The starting design is a nanobody modelled against a BEN domain-containing protein 5-like from Clupeocephala, with all three CDRs on a mostly helical face.

Target: MEKKDGKIHIGTDIWLREEVWRKIDSTTKDSLFVKELAVAIWGTAELMGRSVSGKDCPSKTTEAKPPLTPCKLGTVKECFRGWLIKQNMEKTEREKREKLSGYLISQKIQDLLKKGKKQLK

Starting nanobody: QVQLQESGGGLVQPGGSLRLSCAASGLTISLREVSWYRQAPGKERELVATTLSIMNVTQYADSVKGRFTISRDNAKNTVSLQMNSLKPEDTAVYYCNLRRYYGDGYYDYWGQGTQVTVSS

Co-folded model of the target and the binder:
Amino acid sequence: MEKKDGKIHIGTDIWLREEVWRKIDSTTKDSLFVKELAVAIWGTAELMGRSVSGKDCPSKTTEAKPPLTPCKLGTVKECFRGWLIKQNMEKTEREKREKLSGYLISQKIQDLLKKGKKQLK
Amino acid sequence: QVQLQESGGGLVQPGGSLRLSCAASGLTISLREVSWYRQAPGKERELVATTLSIMNVTQYADSVKGRFTISRDNAKNTVSLQMNSLKPEDTAVYYCNLRRYYGDGYYDYWGQGTQVTVSS
């Protein structure tokens, strides 16, 4: 991996602090890997303003939110695939789990929206 | 425009070695999954080796483990396949593949292939 000034290059214009990447890479759960990586790439504010596909969010508003940035979403998927490969899992199981990245990011967005409501109280 | 160009194929005796190279243009390999595939006449294309630089991951087909080594040179934007202890069953056209993830999918880019022939 390419490193520069304490950051690691993980996508086209995506650089993470090395300690942030190391913590994410050391996780043992799919959900934690994908969700923490999404927060590291977009930040909580940007995630809360977007949806994975750009479709309407029936639980919150009638207006569609803009989709996640395609190159950043591609980076999440590629990182997740590599993380799964490192675990020596069978190809069919790996591919099944890879398909869940969008769902996991959507779950994180909903969690952040709920947490934001609690903090306003 | 993304282009991949394989080189280094040829005729070699059993037990010999070859080093294949894949030069990429139009897209950097430093962040991409790059793989070598091979296809023998009358057979399906099969995965030989994969490197994914983001995670520093390599994978090999069981039939080539311990004999083949995939490596990358990000400065030259190239991926290489060192093939040692070659056997007649390694005879095939070898293809370089670059996979680019984008949005909810991916694009595959293929080279034109380079012939490897292992024969007495």

Numbering runs sequentially along each chain rather than following an antibody scheme. Every structure and binding effect here is computed, not measured.

In CDR1, Leu31 rests on the target's His9 and Gly11, and Glu33 forms a salt bridge with its Arg81. CDR2 supplies hydrophobic contacts, notably Met55 against target Trp21, Gly82, Trp83 and Lys86. In CDR3, Tyr101 lies along target Gly74, Glu78 and Arg81, Tyr102 covers target Pro70 and Cys71, and Asp104 pairs with target Lys77. The binder's Arg99 sits near the like-charged target Arg81.

Trial 1. With E33L + Y101M, the binder is expected to bind far less tightly than the starting design. No reliable pose emerges. Both original side chains hold target Arg81, one by charge and one by packing and a hydrogen bond. Leucine and methionine probably cannot supply those polar interactions. The starting design stays.

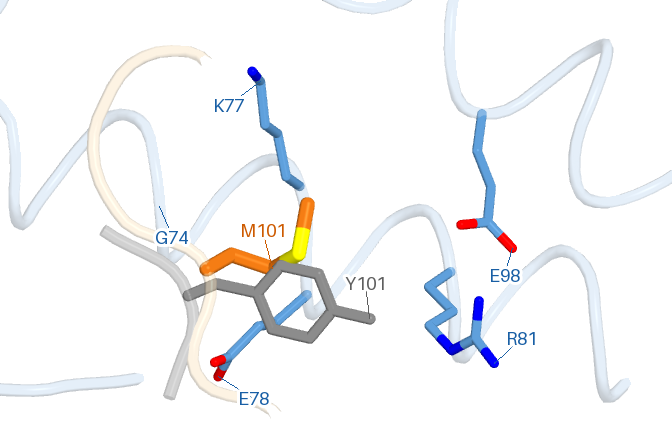
Y101M near target Gly74, Glu78 and Arg81, with the old side chain gray, the new one orange and target residues blue. Here and below, any dashes link polar atoms that lie close in one sampled model; the discussion ignores those that don't recur across predictions.

Trial 2. Per the model, M55F + R100Y + D104S enhances recognition of the target. Phe55 keeps methionine's contacts and also reaches target Asp25 and Phe33, so a ring plausibly fills this partly aromatic site better. Tyr100 only grazes target Cys71, where arginine had no steady partner, and Ser104 gives up the salt bridge to target Lys77. Credit cannot be divided, but all three replacements carry forward.

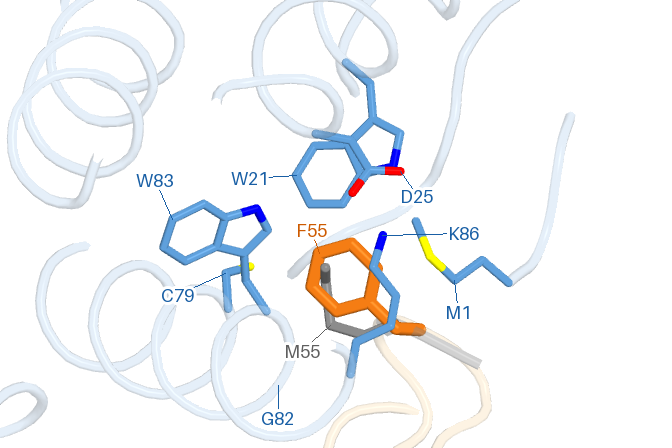
M55F among target Trp21, Asp25, Gly82, Trp83 and Lys86.

Trial 3. The thing to know about S53F + F55H + Y102L is that it greatly weakens the predicted interaction. His55 hydrogen-bonds to the target backbone at Cys79 and Trp83 but loses Asp25 and Phe33, perhaps a poor trade for hydrophobic packing. Phe53, like serine, hardly meets the target, while Leu102 keeps tyrosine's partners. The trial 2 design stays.

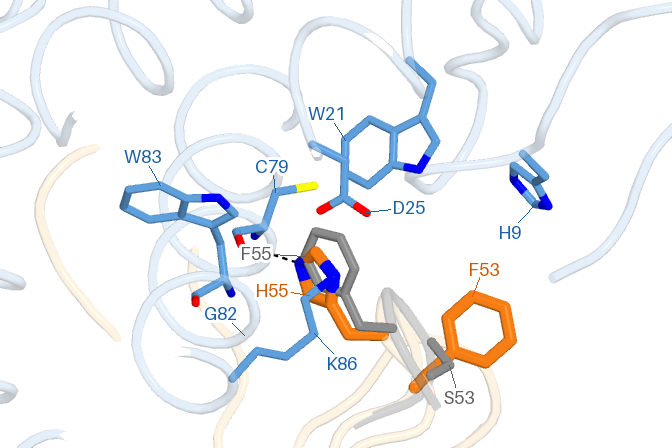
F55H and S53F with target His9, Trp21, Cys79 and Trp83.

Trial 4. Let's talk about L31V + R99E. It helps predicted binding. Arg99 has no steady contact in the best design so far, whereas Glu99 bridges to target Arg81 and Lys91, despite lying near target Glu95. The binder's Glu33 adds salt bridges to target Lys91 and Arg94, and Val31 only brushes the strand that leucine packed against. Charge matching is the likely explanation, though it is not isolated. Both replacements carry forward.

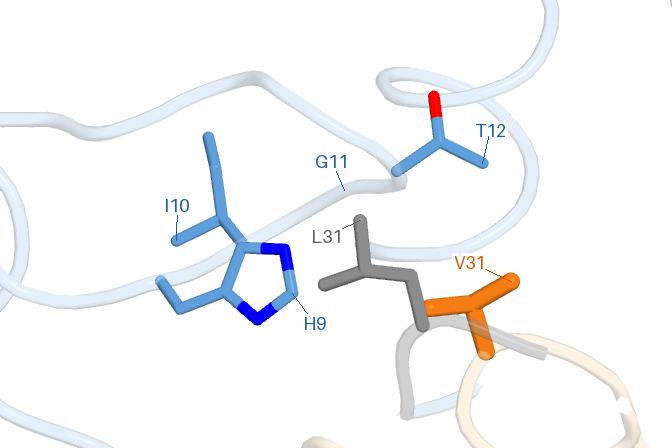
L31V beside target His9, Ile10, Gly11 and Thr12.

Trial 5. Here's the takeaway for V31E + L52I: predicted binding deteriorates. Glu31 packs against target Gly11 and hydrogen-bonds to the Thr12 backbone, while Ile52 keeps leucine's contacts with target Arg81 and Ile85. However, the binder's Ile54 loses target Gly11 and its Phe55 loses target Trp21, suggesting that CDR2 settles less well. Neither replacement is kept.

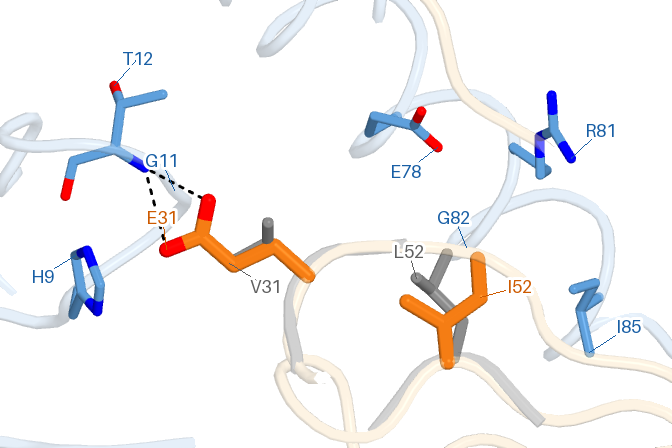
L52I and V31E with target Gly11, Thr12, Arg81 and Ile85.

Trial 6. With L52M + Q59N + Y100H, binding is expected to be much weaker. The model cannot place the binder with confidence. Methionine may fit target Arg81 and Ile85 less well than leucine, and asparagine may be too short for Gln59's hydrogen bond to the target Met89 backbone. Tyr100 had only light contacts to lose. The trial 4 design stays.

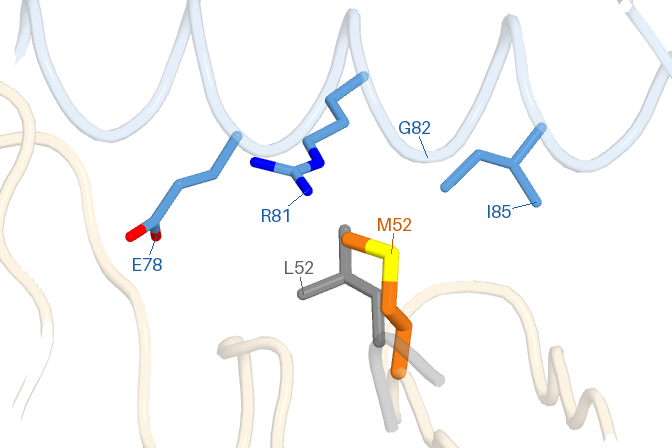
L52M near target Glu78, Arg81, Gly82 and Ile85.

Trial 7. Per the model, V31I + Y102A + S104N severely impairs recognition. The pose becomes uncertain. Val31 and Ser104 touch the target only lightly, so the clearest loss is the Tyr102 ring on target Pro70, a favorable pairing that alanine cannot reproduce. The set is dropped.

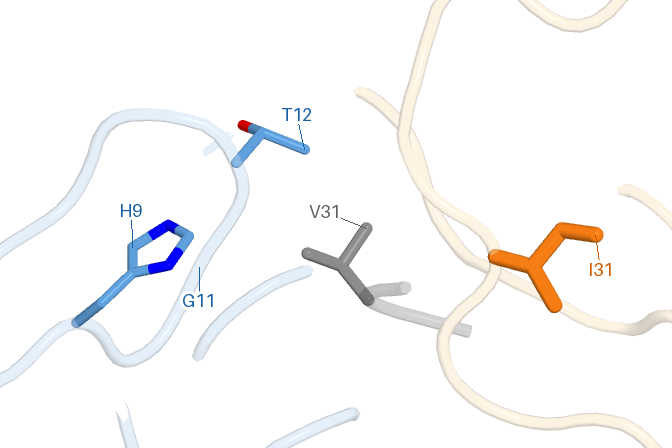
V31I laid onto the earlier design's pose, near target His9, Gly11 and Thr12.

Trial 8. E99R + Y100K + G103D sharply weakens the modelled interaction. No dependable pose remains. Arg99 removes the salt bridges to target Arg81 and Lys91, and Lys100 adds positive charge nearby. Gly103 makes a backbone hydrogen bond with target Pro70, which may depend on glycine's flexibility. None is kept.

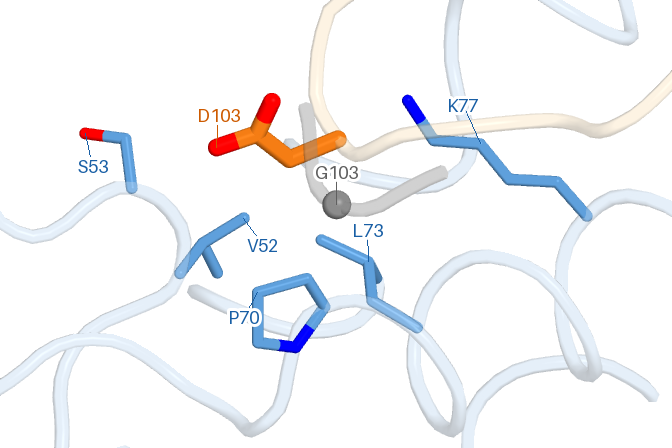
G103D near target Val52, Pro70, Leu73 and Lys77.

Trial 9. Let's talk about Y101G + S104P. It badly hurts predicted binding. The binder has no settled placement. Glycine removes a ring that packs against target Lys77 and Arg81 and hydrogen-bonds to Glu98, while proline may constrain the loop at a lightly contacting position. Both are dropped.

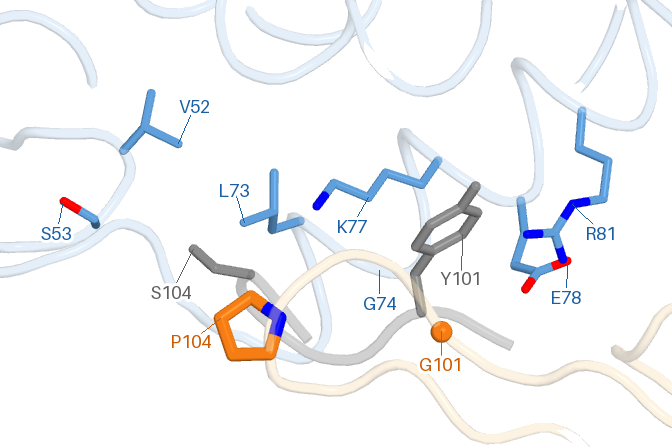
Y101G and S104P with target Leu73, Lys77, Glu78 and Arg81.

Trial 10. Here's the takeaway for I54V + Y101K: predicted binding falls steeply. The model finds no convincing arrangement. Valine trims a side chain lying on target His9, Ile10 and Gly11, and lysine puts a positive charge where tyrosine meets target Lys77 and Arg81. Either could contribute, and neither is kept.

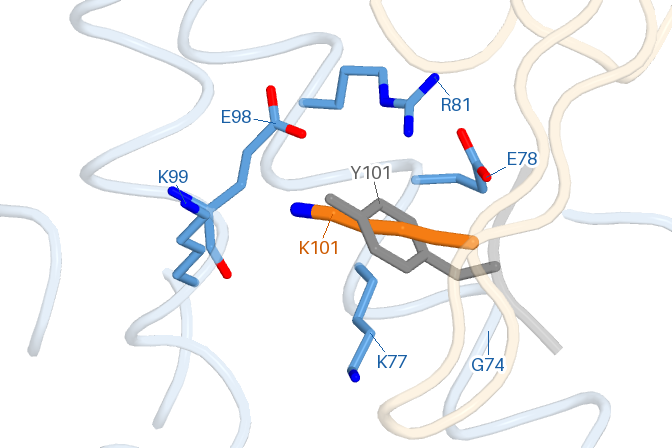
Y101K laid onto the earlier design's pose, near target Lys77, Arg81 and Glu98.

Trial 11. With R32H + F55G, the binder is expected to bind far less tightly. Its position becomes unclear. The binder's Arg32 has no steady partner, whereas Phe55 now packs against target Met1, Ile10, Trp21, Glu78, Cys79 and Gly82. Emptying that site is the likelier cause. The trial 4 design stays.

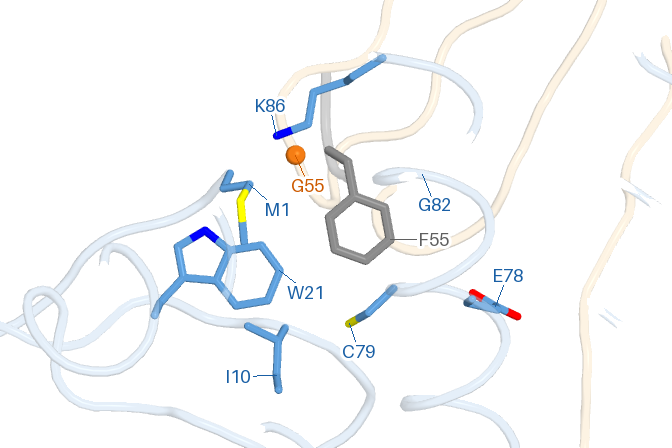
F55G among target Met1, Ile10, Trp21 and Cys79.

Trial 12. Per the model, E99K + Y102D greatly impairs recognition. No trustworthy pose results. Lysine reverses the charge facing target Arg81 and Lys91, and aspartate puts a small charged group where a ring covered target Pro70. Both look unsuitable, and both are dropped.

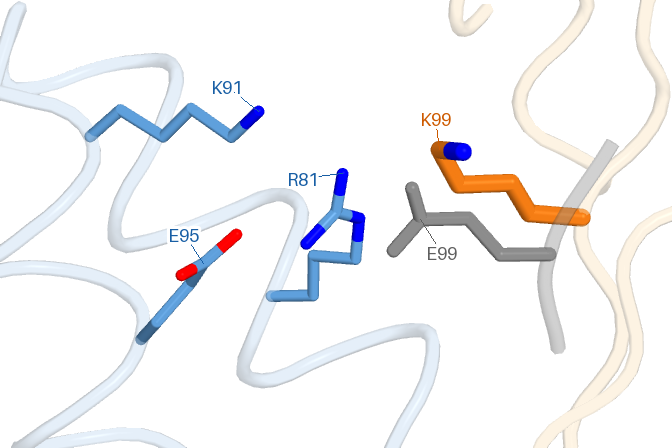
E99K near target Arg81, Lys91 and Glu95.

Trial 13. The thing to know about F55A + Y101Q is that it leaves the predicted interaction much weaker. The pose is unresolved. Two well-packed rings go at once: alanine probably underfills the site by target Trp21, and glutamine lacks a broad face for target Lys77 and Arg81. Neither is kept.

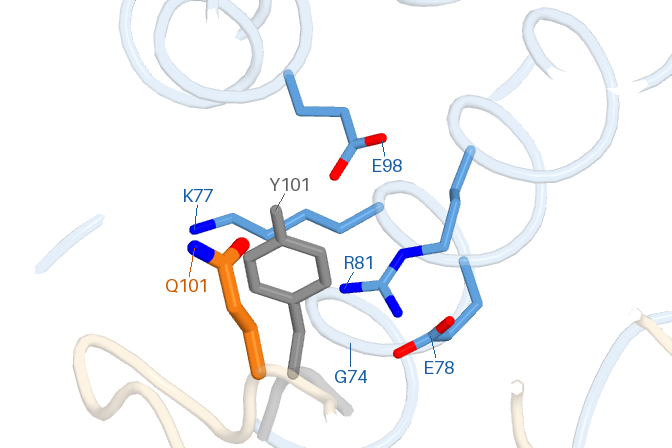
Y101Q laid onto the earlier design's pose, near target Lys77, Glu78, Arg81 and Glu98.

Trial 14. Let's talk about R32S + E33P + Y100L. It hurts predicted binding. The binder shifts, with Pro33 resting on target Ile85 and Glu33's salt bridges to target Arg81, Lys91 and Arg94 gone. Ser32 and Leu100 just skim target Glu78. The binder's Val31 packs more closely on the target strand, but apparently not enough to compensate. The set is dropped.

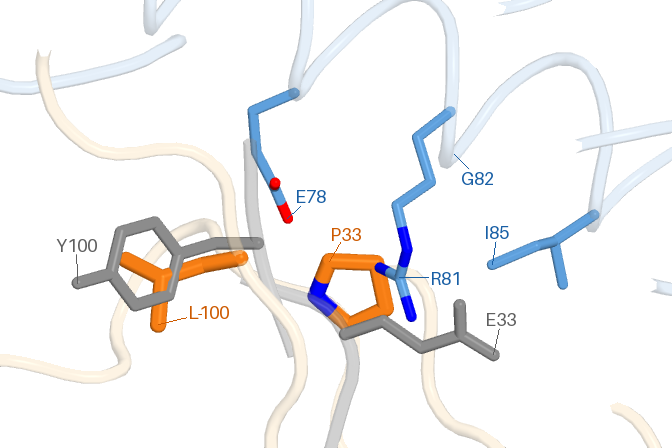
E33P and Y100L, with the old binder laid onto the new pose, near target Glu78, Arg81 and Ile85.

Trial 15. Here's the takeaway for F55V + Y102T: modelled binding deteriorates sharply. The placement is unreliable. Short, branched side chains probably cover less of target Trp21 and Pro70, respectively, than the rings they replace. The trial 4 design stays.

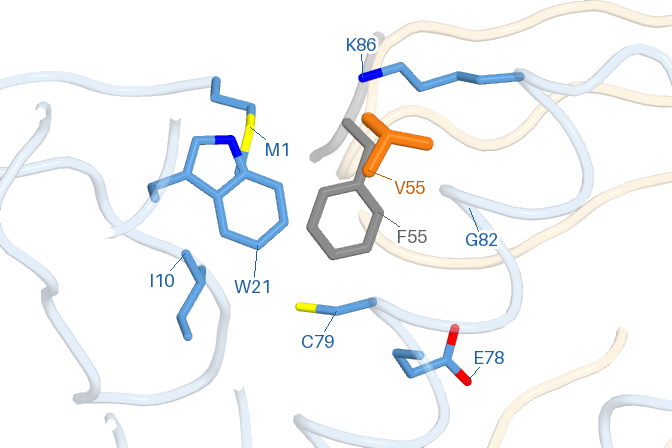
F55V among target Ile10, Trp21, Cys79 and Gly82.

Trial 16. With F55Y + V57A, binding is expected to be far weaker. Tyr55 keeps target Trp21 and hydrogen-bonds to Asp25, but leaves Met1, Ile10, Glu78 and Cys79. Ala57 retains target Ile85 and loses Lys86, while the binder's Leu52 and Ile54 also shed contacts. The new hydrogen bond seems not to repay the disturbed CDR2 packing. Both are dropped.

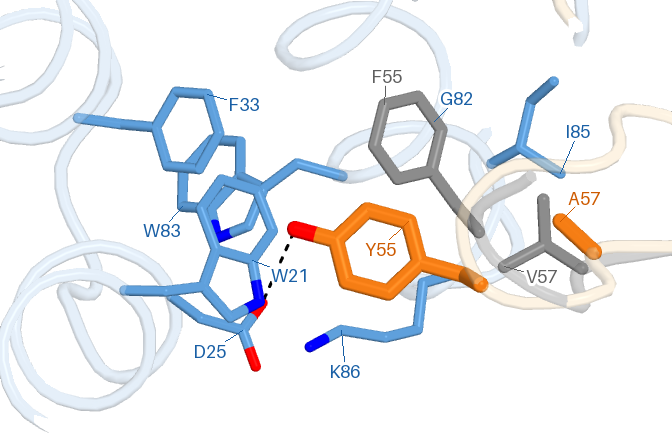
F55Y and V57A with target Trp21, Asp25, Ile85 and Lys86.

Trial 17. Per the model, V31E + Y106L enhances recognition. Glu31 again turns valine's glancing contact into packing on target Gly11 and a hydrogen bond to the Thr12 backbone. Leu106, like tyrosine, only brushes target Arg81, and the binder's Tyr101 gains target Gly74. Since V31E also appears in trial 5, the accompanying replacement evidently matters: L52I may hurt, Y106L may help, or both. This pair carries forward.

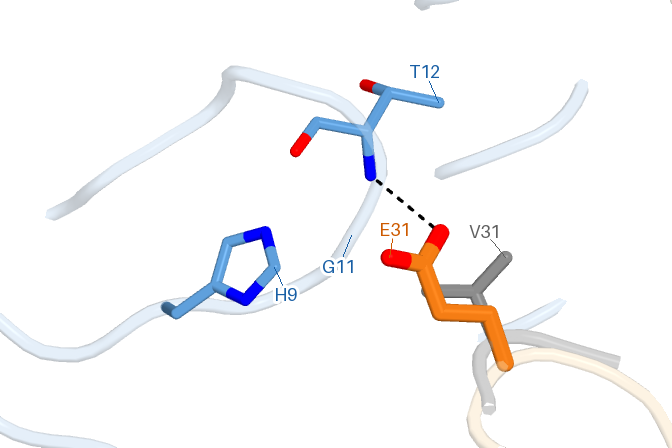
V31E beside target His9, Gly11 and Thr12.

The best design overall is the one from trial 17, carrying L31E + M55F + R99E + R100Y + D104S + Y106L. Its interface is modelled with confidence, and it is predicted to bind far better than the start.

Final nanobody: QVQLQESGGGLVQPGGSLRLSCAASGLTISEREVSWYRQAPGKERELVATTLSIFNVTQYADSVKGRFTISRDNAKNTVSLQMNSLKPEDTAVYYCNLEYYYGSGLYDYWGQGTQVTVSS

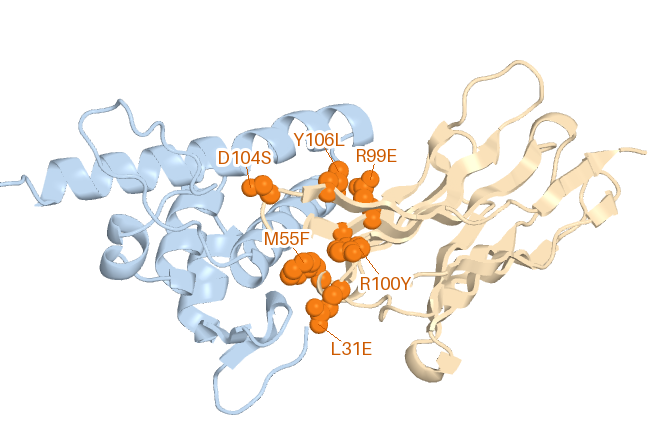
The whole final complex, with the target pale blue, the binder pale orange and side chains that differ from the start as orange spheres.

So what does this target want? Every trial combines replacements, so single-position preferences are inferences. The predictions favor glutamates at binder positions 33 and 99, facing the basic patch of target Arg81, Lys91 and Arg94. They favor Phe55 against target Trp21 and Cys79, supported by hydrophobic Leu52, Ile54 and Val57. In CDR3, they favor Tyr101 along target Lys77 and Arg81, with Tyr102 and Gly103 at target Pro70. The binder's Glu31 and Gln59 add hydrogen bonds to the target backbone.

The predictions argue against positive charge at binder position 99, removing the acid at 33, smaller or more polar side chains at 55, and giving up the rings at 101 and 102. An extra hydrogen bond appears to be worth little here if it costs the surrounding packing.